Biochemist: How does a binder grip a site where greasy side chains sit among charges and backbone groups that need polar partners? The target is a bacterial HpcH/HpaI aldolase/citrate lyase domain-containing protein.

Its sequence is: MSDKRKRPRRVQLAVPGSNERMMAKAAASRADHVFLDLEDAVAPNAKLEARDKVVHALNTLDWRGKTRCVRINDLHTKYAHDDIIRVVEGARGRTGHVGAM

The starting 87-residue minibinder is: SFLEFFFRAVREVARRFGISEQTALQMLANITLFIYMNEPGGITEREMREFLEMLASLFKVSYRTARRVYRYYFVELRRYEERARRQ

Co-folded model of the target and the binder:
């Protein structure tokens, strides 16, 4: 009879997308929600590398049971377009056969 | 191209749901990622609820708005994919 108690609290973790070690630690943790940041937590000179690091982490780490979100750089920055295409296309590669490519 | 479709969808979502384009950008990027990462195995009601709750919390919209944006974008993404496959 667990229905009278509150739902288990969701553990949320925010991680800089530039930090591969922290992303691996988050995936291994008991967090329920993991937020991978390409914006404020990432220095300007690391933003290009961070998008590739996030894609690699999404494709190679064991995220079973965790909900993941990525914060893309601001719409008006020069990073937004490549953030979108790199992250989205990278995730499609993990979901199996890429269409008629 | 996908980028043309995506940014058009960002502007339309912002207008349709009364949210900023910055918020729409973040939401649609993550909705696309969620669909592509989870579609092959099927998306359970629990997984959908957890995702929408996280989306709403992170980007400061109501759960209802997050769900409505998801439903709208899912249809638009499928239509885009069908067109891109034909042409």
């Amino acid at each position: 009879m667990s229905d009278k108690r509150k739902r288990p609290r969701r553990v949320q973790l925010a991680v800089p997308g530039s930090n591969e070690r922290m992303m691996a630690k988050a995936a291994a943790s008991r967090a329920d929600h993991v937020f991978l940041d390409l914006e404020d937590a990432v220095a300007p000179n690391a933003k290009l590398e961070a998008r590739d690091k996030v894609v690699h982490a999404l494709n190679t780490l064991d995220w079973r049971g965790k909900t993941r979100c990525v914060r893309i750089n601001d719409l008006h920055t020069k990073y937004a377009h490549d953030d979108i295409i790199r992250v989205v296309e990278g995730a499609r590669g993990r979901t199996g056969h890429v269409g008629a490519m | 191209s996908f980028l043309e479709f995506f940014f058009r969808a960002v502007r339309e979502v912002a207008r349709r749901f009364g949210i900023s384009e910055q918020t729409a950008l973040q939401m649609l990027a993550n909705i696309t990622l969620f669909i592509y990462m989870n579609e092959p195995g099927g998306i359970t009601e629990r997984e959908m609820r957890e995702f929408l709750e996280m989306l709403a919390s992170l980007f400061k919209v109501s759960y209802r708005t997050a769900r409505r944006v998801y439903r709208y974008y899912f249809v638009e993404l499928r239509r885009y994919e069908e067109r891109a496959r034909r042409q």

Structural biologist: It has to cover the nonpolar surface without stranding those polar groups. Here, binder helix 1 lies against a target helix, helix 2 spans helices, strand and loops, and helix 3 covers the strands. Every structure and outcome we discuss is computed, not measured.

Biochemist: What comes of E to D at position 21 with E to R at position 50?

Structural biologist: The pair is expected to hurt, so the starting design remains the running best. Either acid at 21 only grazes target L75. Binder E50, however, forms a salt bridge with target R10 and a hydrogen bond with target H33. Arginine loses both and brings like charges together, the likelier cause.

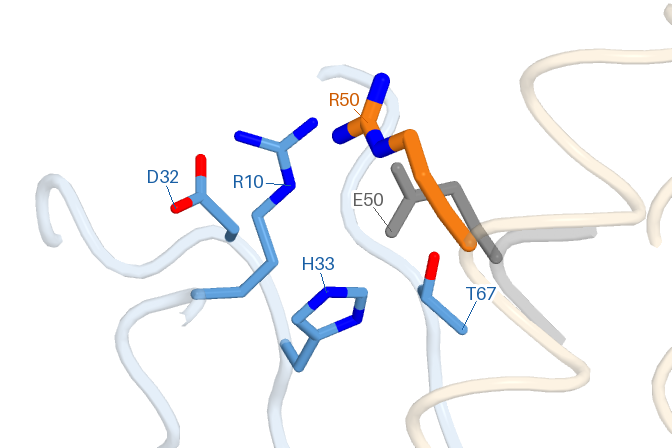
E to R at position 50 beside target R10, H33 and T67, with the old side chain gray, the new one orange and target residues blue. In every panel, a dashed line is a polar contact in that particular model; the text goes by what most predictions agree on, which may be fewer bonds.

Biochemist: And L to K at position 3 with M to I at position 54?

Structural biologist: This candidate is predicted to bind far more weakly. Lysine keeps target I85 but loses I84. Binder M54 reaches target H33, V34, F35, T67 and C69, whereas the shorter, branched isoleucine reaches only H33. Either loss of packing could be responsible.

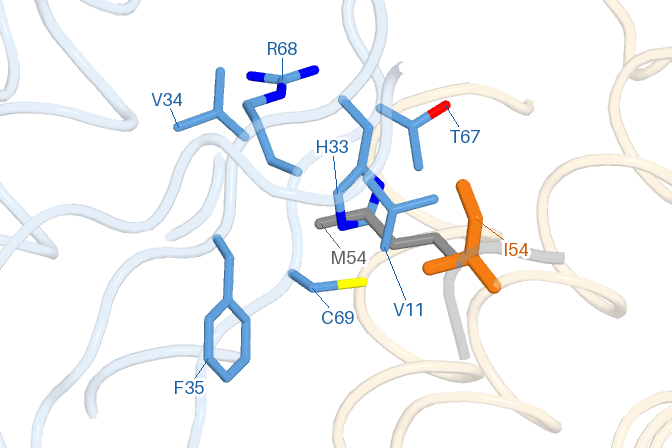
M to I at position 54, with target H33, V34, F35, T67 and C69.

Biochemist: What about Q to H at position 22?

Structural biologist: The modelled interface deteriorates sharply. Histidine gains a hydrogen bond to target D74 but gives up glutamine's bond to the target L75 backbone, and binder E50 loses its bond to target H33. A ring may be unable to reach that backbone as an amide does.

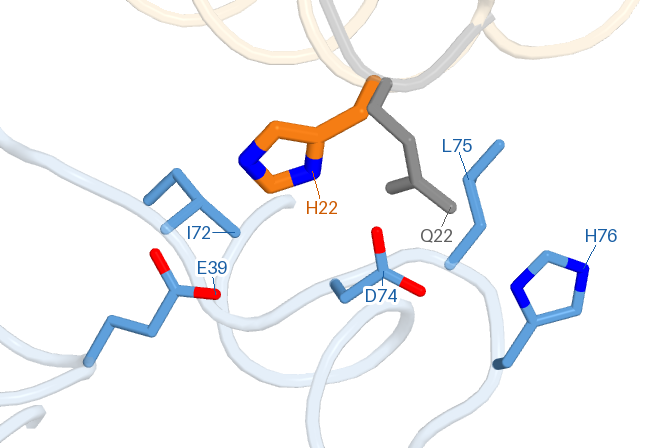
Q to H at position 22, with target D74 and L75.

Biochemist: Y to F at position 36 removes just a hydroxyl. What happens?

Structural biologist: It is predicted to weaken binding. The ring still rests on target V88 and R92 and adds A91, so local packing doesn't explain it. Elsewhere, binder E50 loses its salt bridge with target R10, which may contribute.

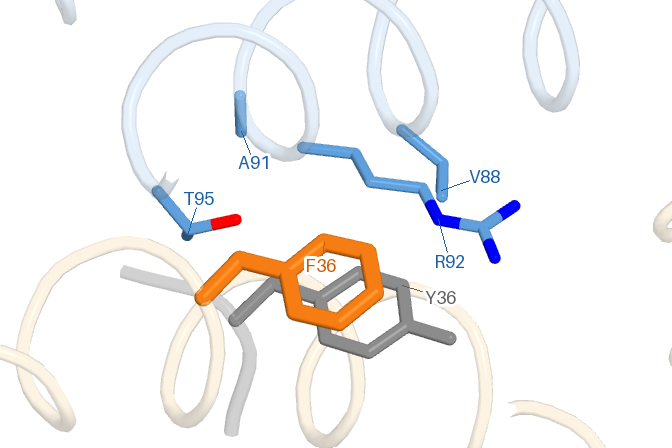
Y to F at position 36, with target V88, A91 and R92.

Biochemist: How does L to R at position 58 fare?

Structural biologist: It is expected to hurt badly. The binder's leucine sits on target F35 and C69. Arginine keeps F35, loses C69 and approaches target R71, so it probably pays for both lost packing and repulsion.

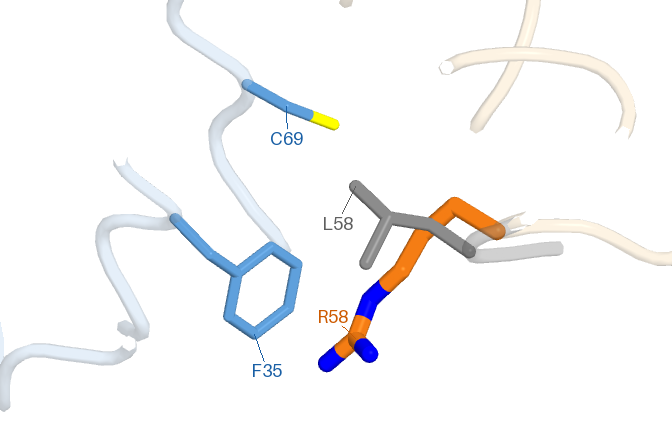
L to R at position 58, with target F35 and C69.

Biochemist: What about Q to N at position 22 together with Y to N at position 36?

Structural biologist: The modelled interface improves, and this becomes the running best. Binder N22 retains the bond to the target L75 backbone and adds one to target D74. Binder N36 trades ring packing on target V88 and R92 for a hydrogen bond to the V88 backbone and contact with V98. Small amides seem to suit both spots, though neither substitution can be credited alone.

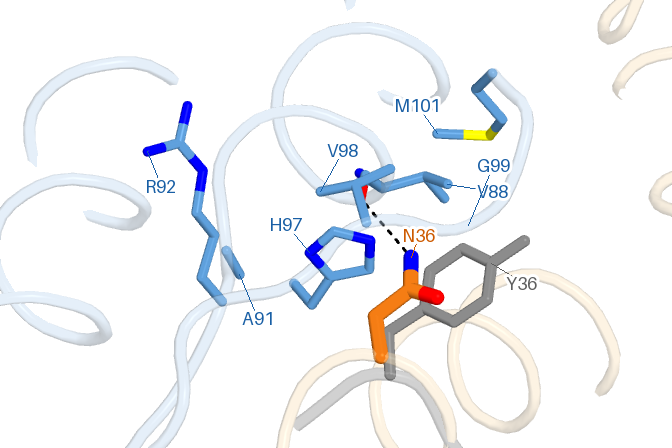
Y to N at position 36, with target V88, R92 and V98.

Biochemist: With both asparagines in place, what does L to Y at position 25 do?

Structural biologist: Predicted binding is about the same, so leucine stays. It already touches target I72, L75 and I84. Tyrosine adds packing on target A80 and a bond to its backbone, perhaps offset by the cost of taking a hydroxyl out of water.

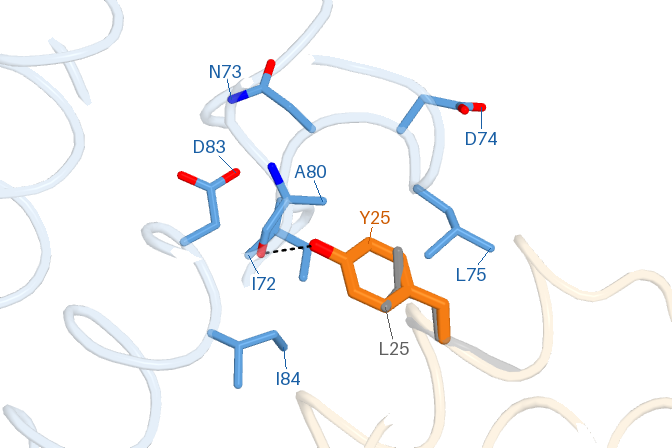
L to Y at position 25, with target I72, L75, A80 and I84.

Biochemist: And Q to M at position 26 plus A to M at position 29?

Structural biologist: That is expected to be a much weaker binder. Methionine at 26 still touches target I72 but cannot make glutamine's hydrogen bond to its backbone. At 29, alanine's marginal contacts become packing on target V70, I72 and V88. The lost bond or crowding in helix 2 could outweigh that gain.

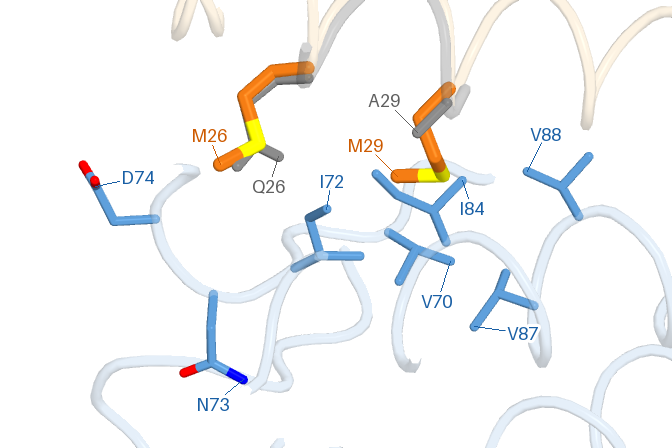
Q to M at position 26 and A to M at position 29, with target V70, I72 and V88.

Biochemist: What follows from F to V at position 2 and F to Q at position 7?

Structural biologist: Binding is predicted to weaken. Binder F2 covers target V88 and M101, and binder F7 covers target L75 and H81. Their replacements merely brush target E89 and H81, respectively, suggesting that helix 1 needs the reach of at least one ring.

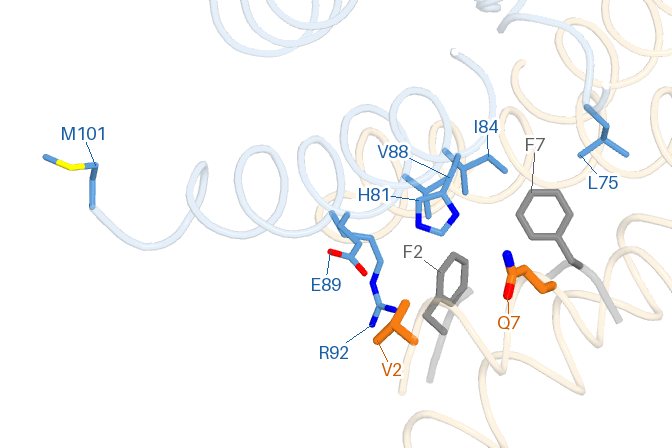
F to V at position 2 and F to Q at position 7, with target L75, H81, V88, E89 and M101.

Biochemist: How about L to K at position 3, now with F to Y at position 51?

Structural biologist: The modelled interface deteriorates greatly. Lysine keeps target I85 and adds H81, but puts a charge beside nonpolar surface. Tyrosine keeps target T67 and loses C69, while binder M54 loses target F35. Both candidates containing this lysine fare poorly, yet neither isolates it.

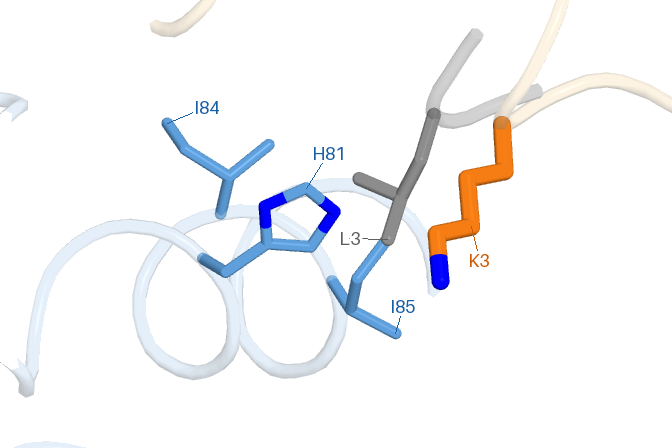
L to K at position 3, with target H81, I84 and I85.

Biochemist: What does E to W at position 21 bring?

Structural biologist: It is expected to hurt. Tryptophan packs against target L75, which glutamate hardly reaches, while binder N22 loses its bond to target D74. The contacts offer no firm explanation.

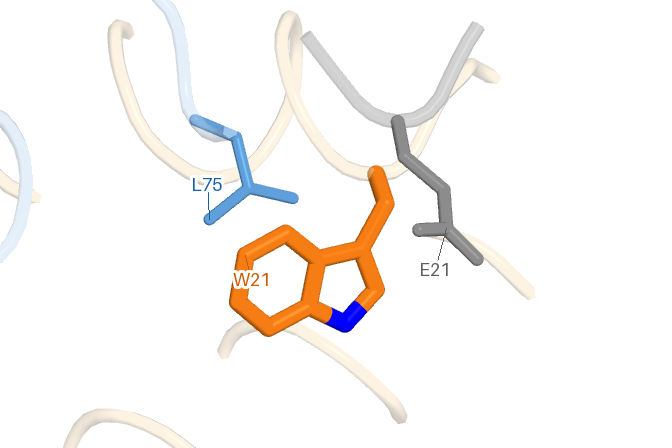
E to W at position 21, with target L75.

Biochemist: And F to W at position 59?

Structural biologist: This candidate is predicted to bind more tightly and becomes the running best. Phenylalanine only skims target V70, whereas the larger indole lies against target F35, C69 and R71, plausibly extending helix 3's cover of the strands. Binder N22 again loses its bond to target D74, so that bond looks dispensable.

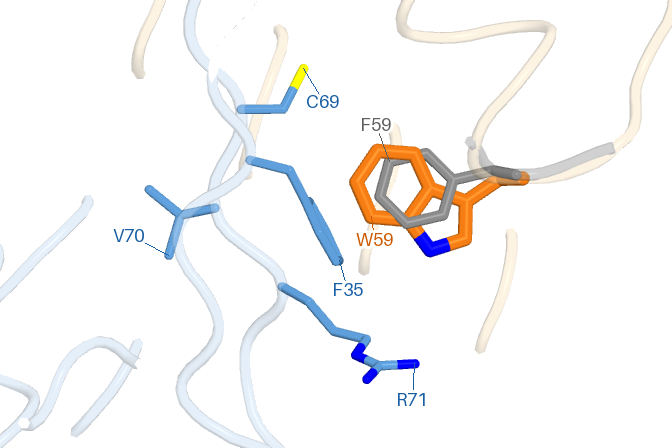
F to W at position 59, with target F35, C69, V70 and R71.

Biochemist: On that background, what about L to F at position 25 with E to R at position 50?

Structural biologist: Together they are predicted to weaken binding. Phenylalanine adds target A80 and I84 to leucine's contacts with I72 and L75. Arginine again forfeits the salt bridge to target R10 and the bond to H33, making it the stronger suspect.

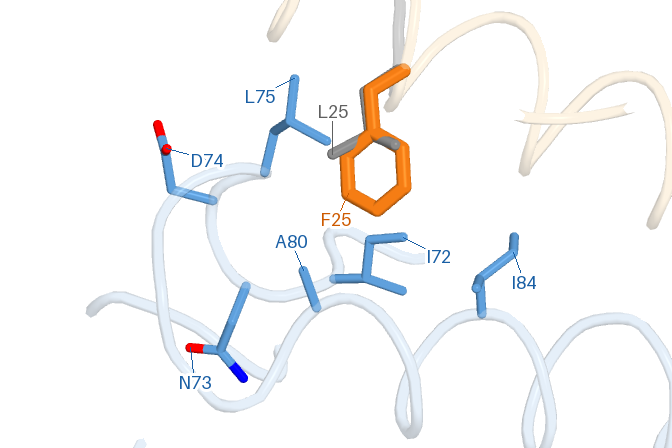
L to F at position 25, with target I72, L75, A80 and I84.

Biochemist: Suppose F to Y at position 7 accompanies L to F at position 25?

Structural biologist: The modelled interface is essentially unchanged, and neither is kept. Tyrosine adds a hydrogen bond to target H81 while preserving the packing there, and phenylalanine again reaches target A80 and I84. That tolerance points further toward arginine at 50 as the previous candidate's problem.

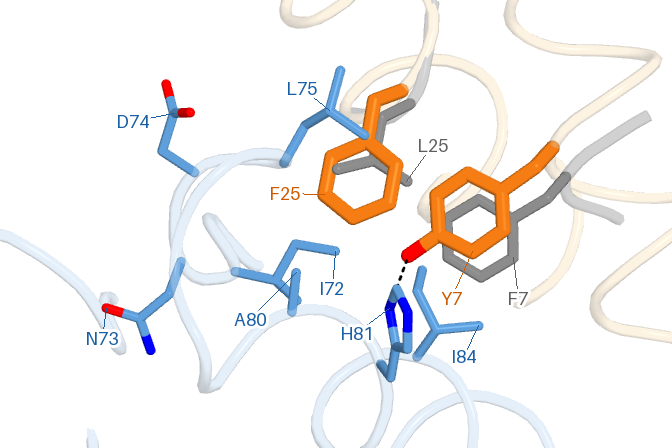
L to F at position 25 and F to Y at position 7, with target I72, L75, A80, H81 and I84.

Biochemist: What about L to M at position 3?

Structural biologist: It is expected neither to help nor to hurt appreciably, so leucine remains. Methionine preserves contact with target I84 and I85 and adds H81. Another flexible nonpolar chain apparently does the same job.

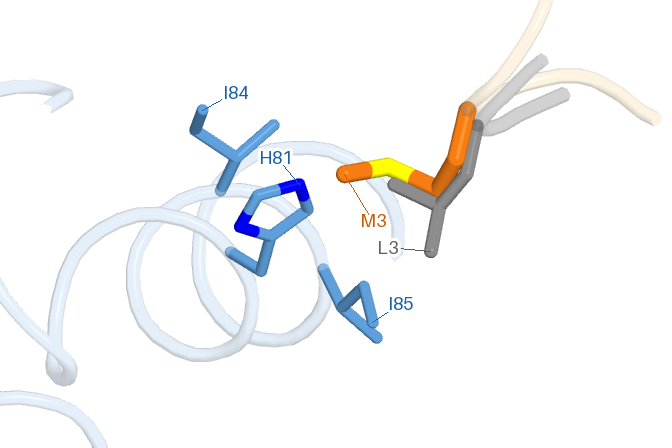
L to M at position 3, with target H81, I84 and I85.

Biochemist: And L to Y at position 3 with L to E at position 58?

Structural biologist: Much weaker binding is predicted. Tyrosine leaves target I84 and I85 for H81. Glutamate forms a salt bridge with target R71 but abandons F35 and C69. The blame may be shared, though poor results with either charge at binder position 58 suggest it needs nonpolar packing.

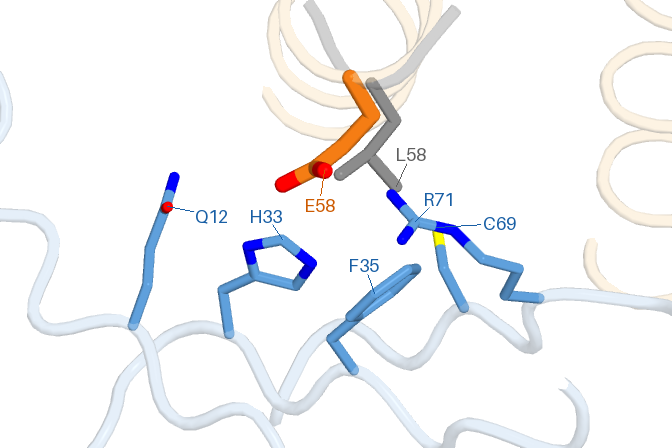
L to E at position 58, with target F35, C69 and R71.

Biochemist: What happens with Q to R at position 26 and E to R at position 53?

Structural biologist: They are expected to hurt severely. Arginine at 26 keeps the bond to the target I72 backbone and gains a salt bridge with target E39, but loses packing on R71 and I72. At 53, a salt bridge with target R10 turns into likely repulsion. The two effects cannot be separated.

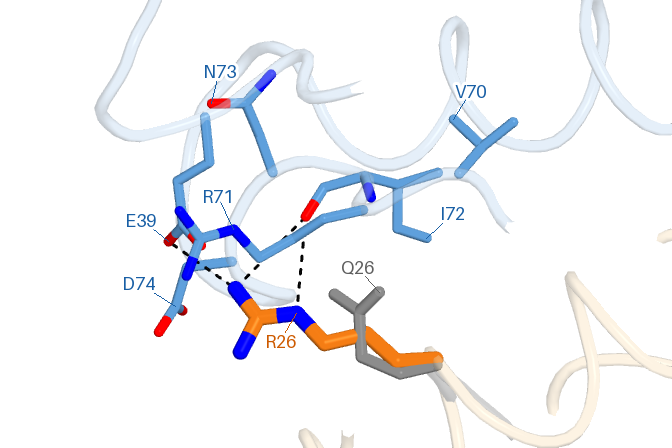
Q to R at position 26, with target E39, R71 and I72.

Biochemist: How about Q to E at position 26 with L to F at position 58?

Structural biologist: This is expected to be a far weaker binder, and the prediction cannot place it reliably, so new contacts are unknown. Glutamate lacks the amide donor that probably serves the target I72 backbone, and phenylalanine might crowd target F35 and C69, but both ideas are conjecture.

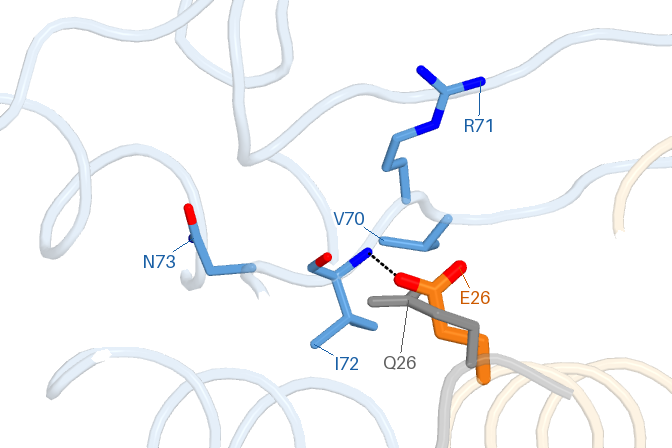
Q to E at position 26, with target R71 and I72.

Biochemist: And N to D at position 22?

Structural biologist: The modelled interface deteriorates. Asparagine packs against target D74 and bonds to the L75 backbone. Aspartate, though nearly the same shape, loses both contacts and sets a negative charge beside D74, which probably repels it.

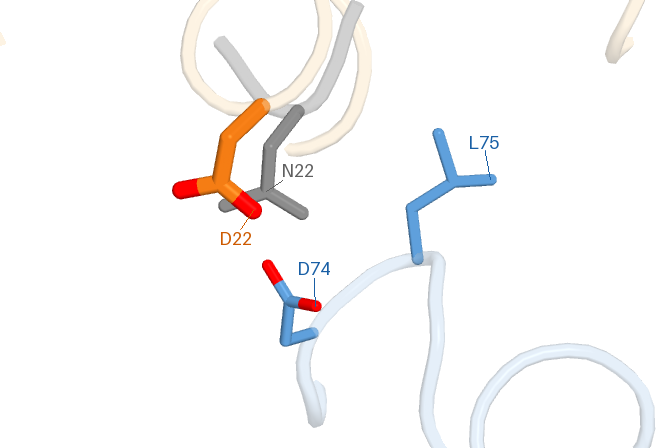
N to D at position 22, with target D74 and L75.

Biochemist: Which design is best overall?

Structural biologist: The one carrying Q to N at position 22, Y to N at position 36 and F to W at position 59. It is predicted to bind far more tightly than the start, with a confidently modelled interface.

Its sequence is: SFLEFFFRAVREVARRFGISENTALQMLANITLFINMNEPGGITEREMREFLEMLASLWKVSYRTARRVYRYYFVELRRYEERARRQ

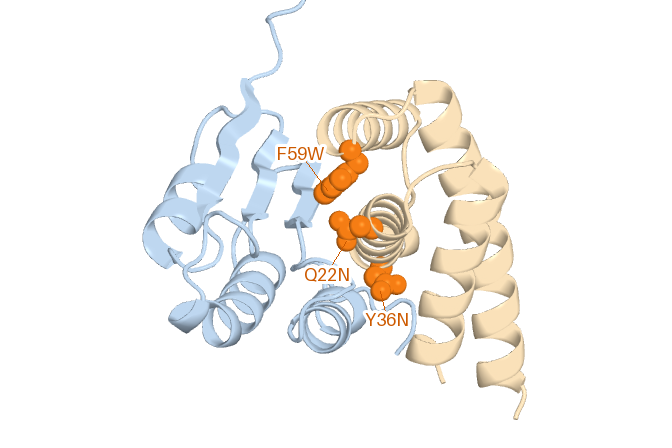
The final complex, with the target pale blue, the binder pale orange and side chains that differ from the start as orange spheres.

Biochemist: So what does this target want from a binder?

Structural biologist: The predictions favor nonpolar cover of two patches. Against the target helix bearing H81, I84, I85 and V88, the binder uses aromatics at 2 and 7 and leucine or methionine at 3. Across the strands around target F35, T67 and C69, it uses F51, M54, L58 and the large ring of W59.

In helix 2, they favor neutral amides that reach the target's backbone: binder N22 to L75, Q26 to I72 and N36 to V88. Binder N30 bonds similarly to target V70, although no candidate varies it. Acids at binder positions 50 and 53 complement target R10.

Several of these preferences rest on paired substitutions. With that caution, the predictions argue against charges at binder positions 3 and 58, arginine facing target R10, histidine or aspartate at binder position 22, and replacing binder Q26 or M54. Extra bulk brings no predicted gain at binder position 25 and a loss at 21, so more contact alone is not enough.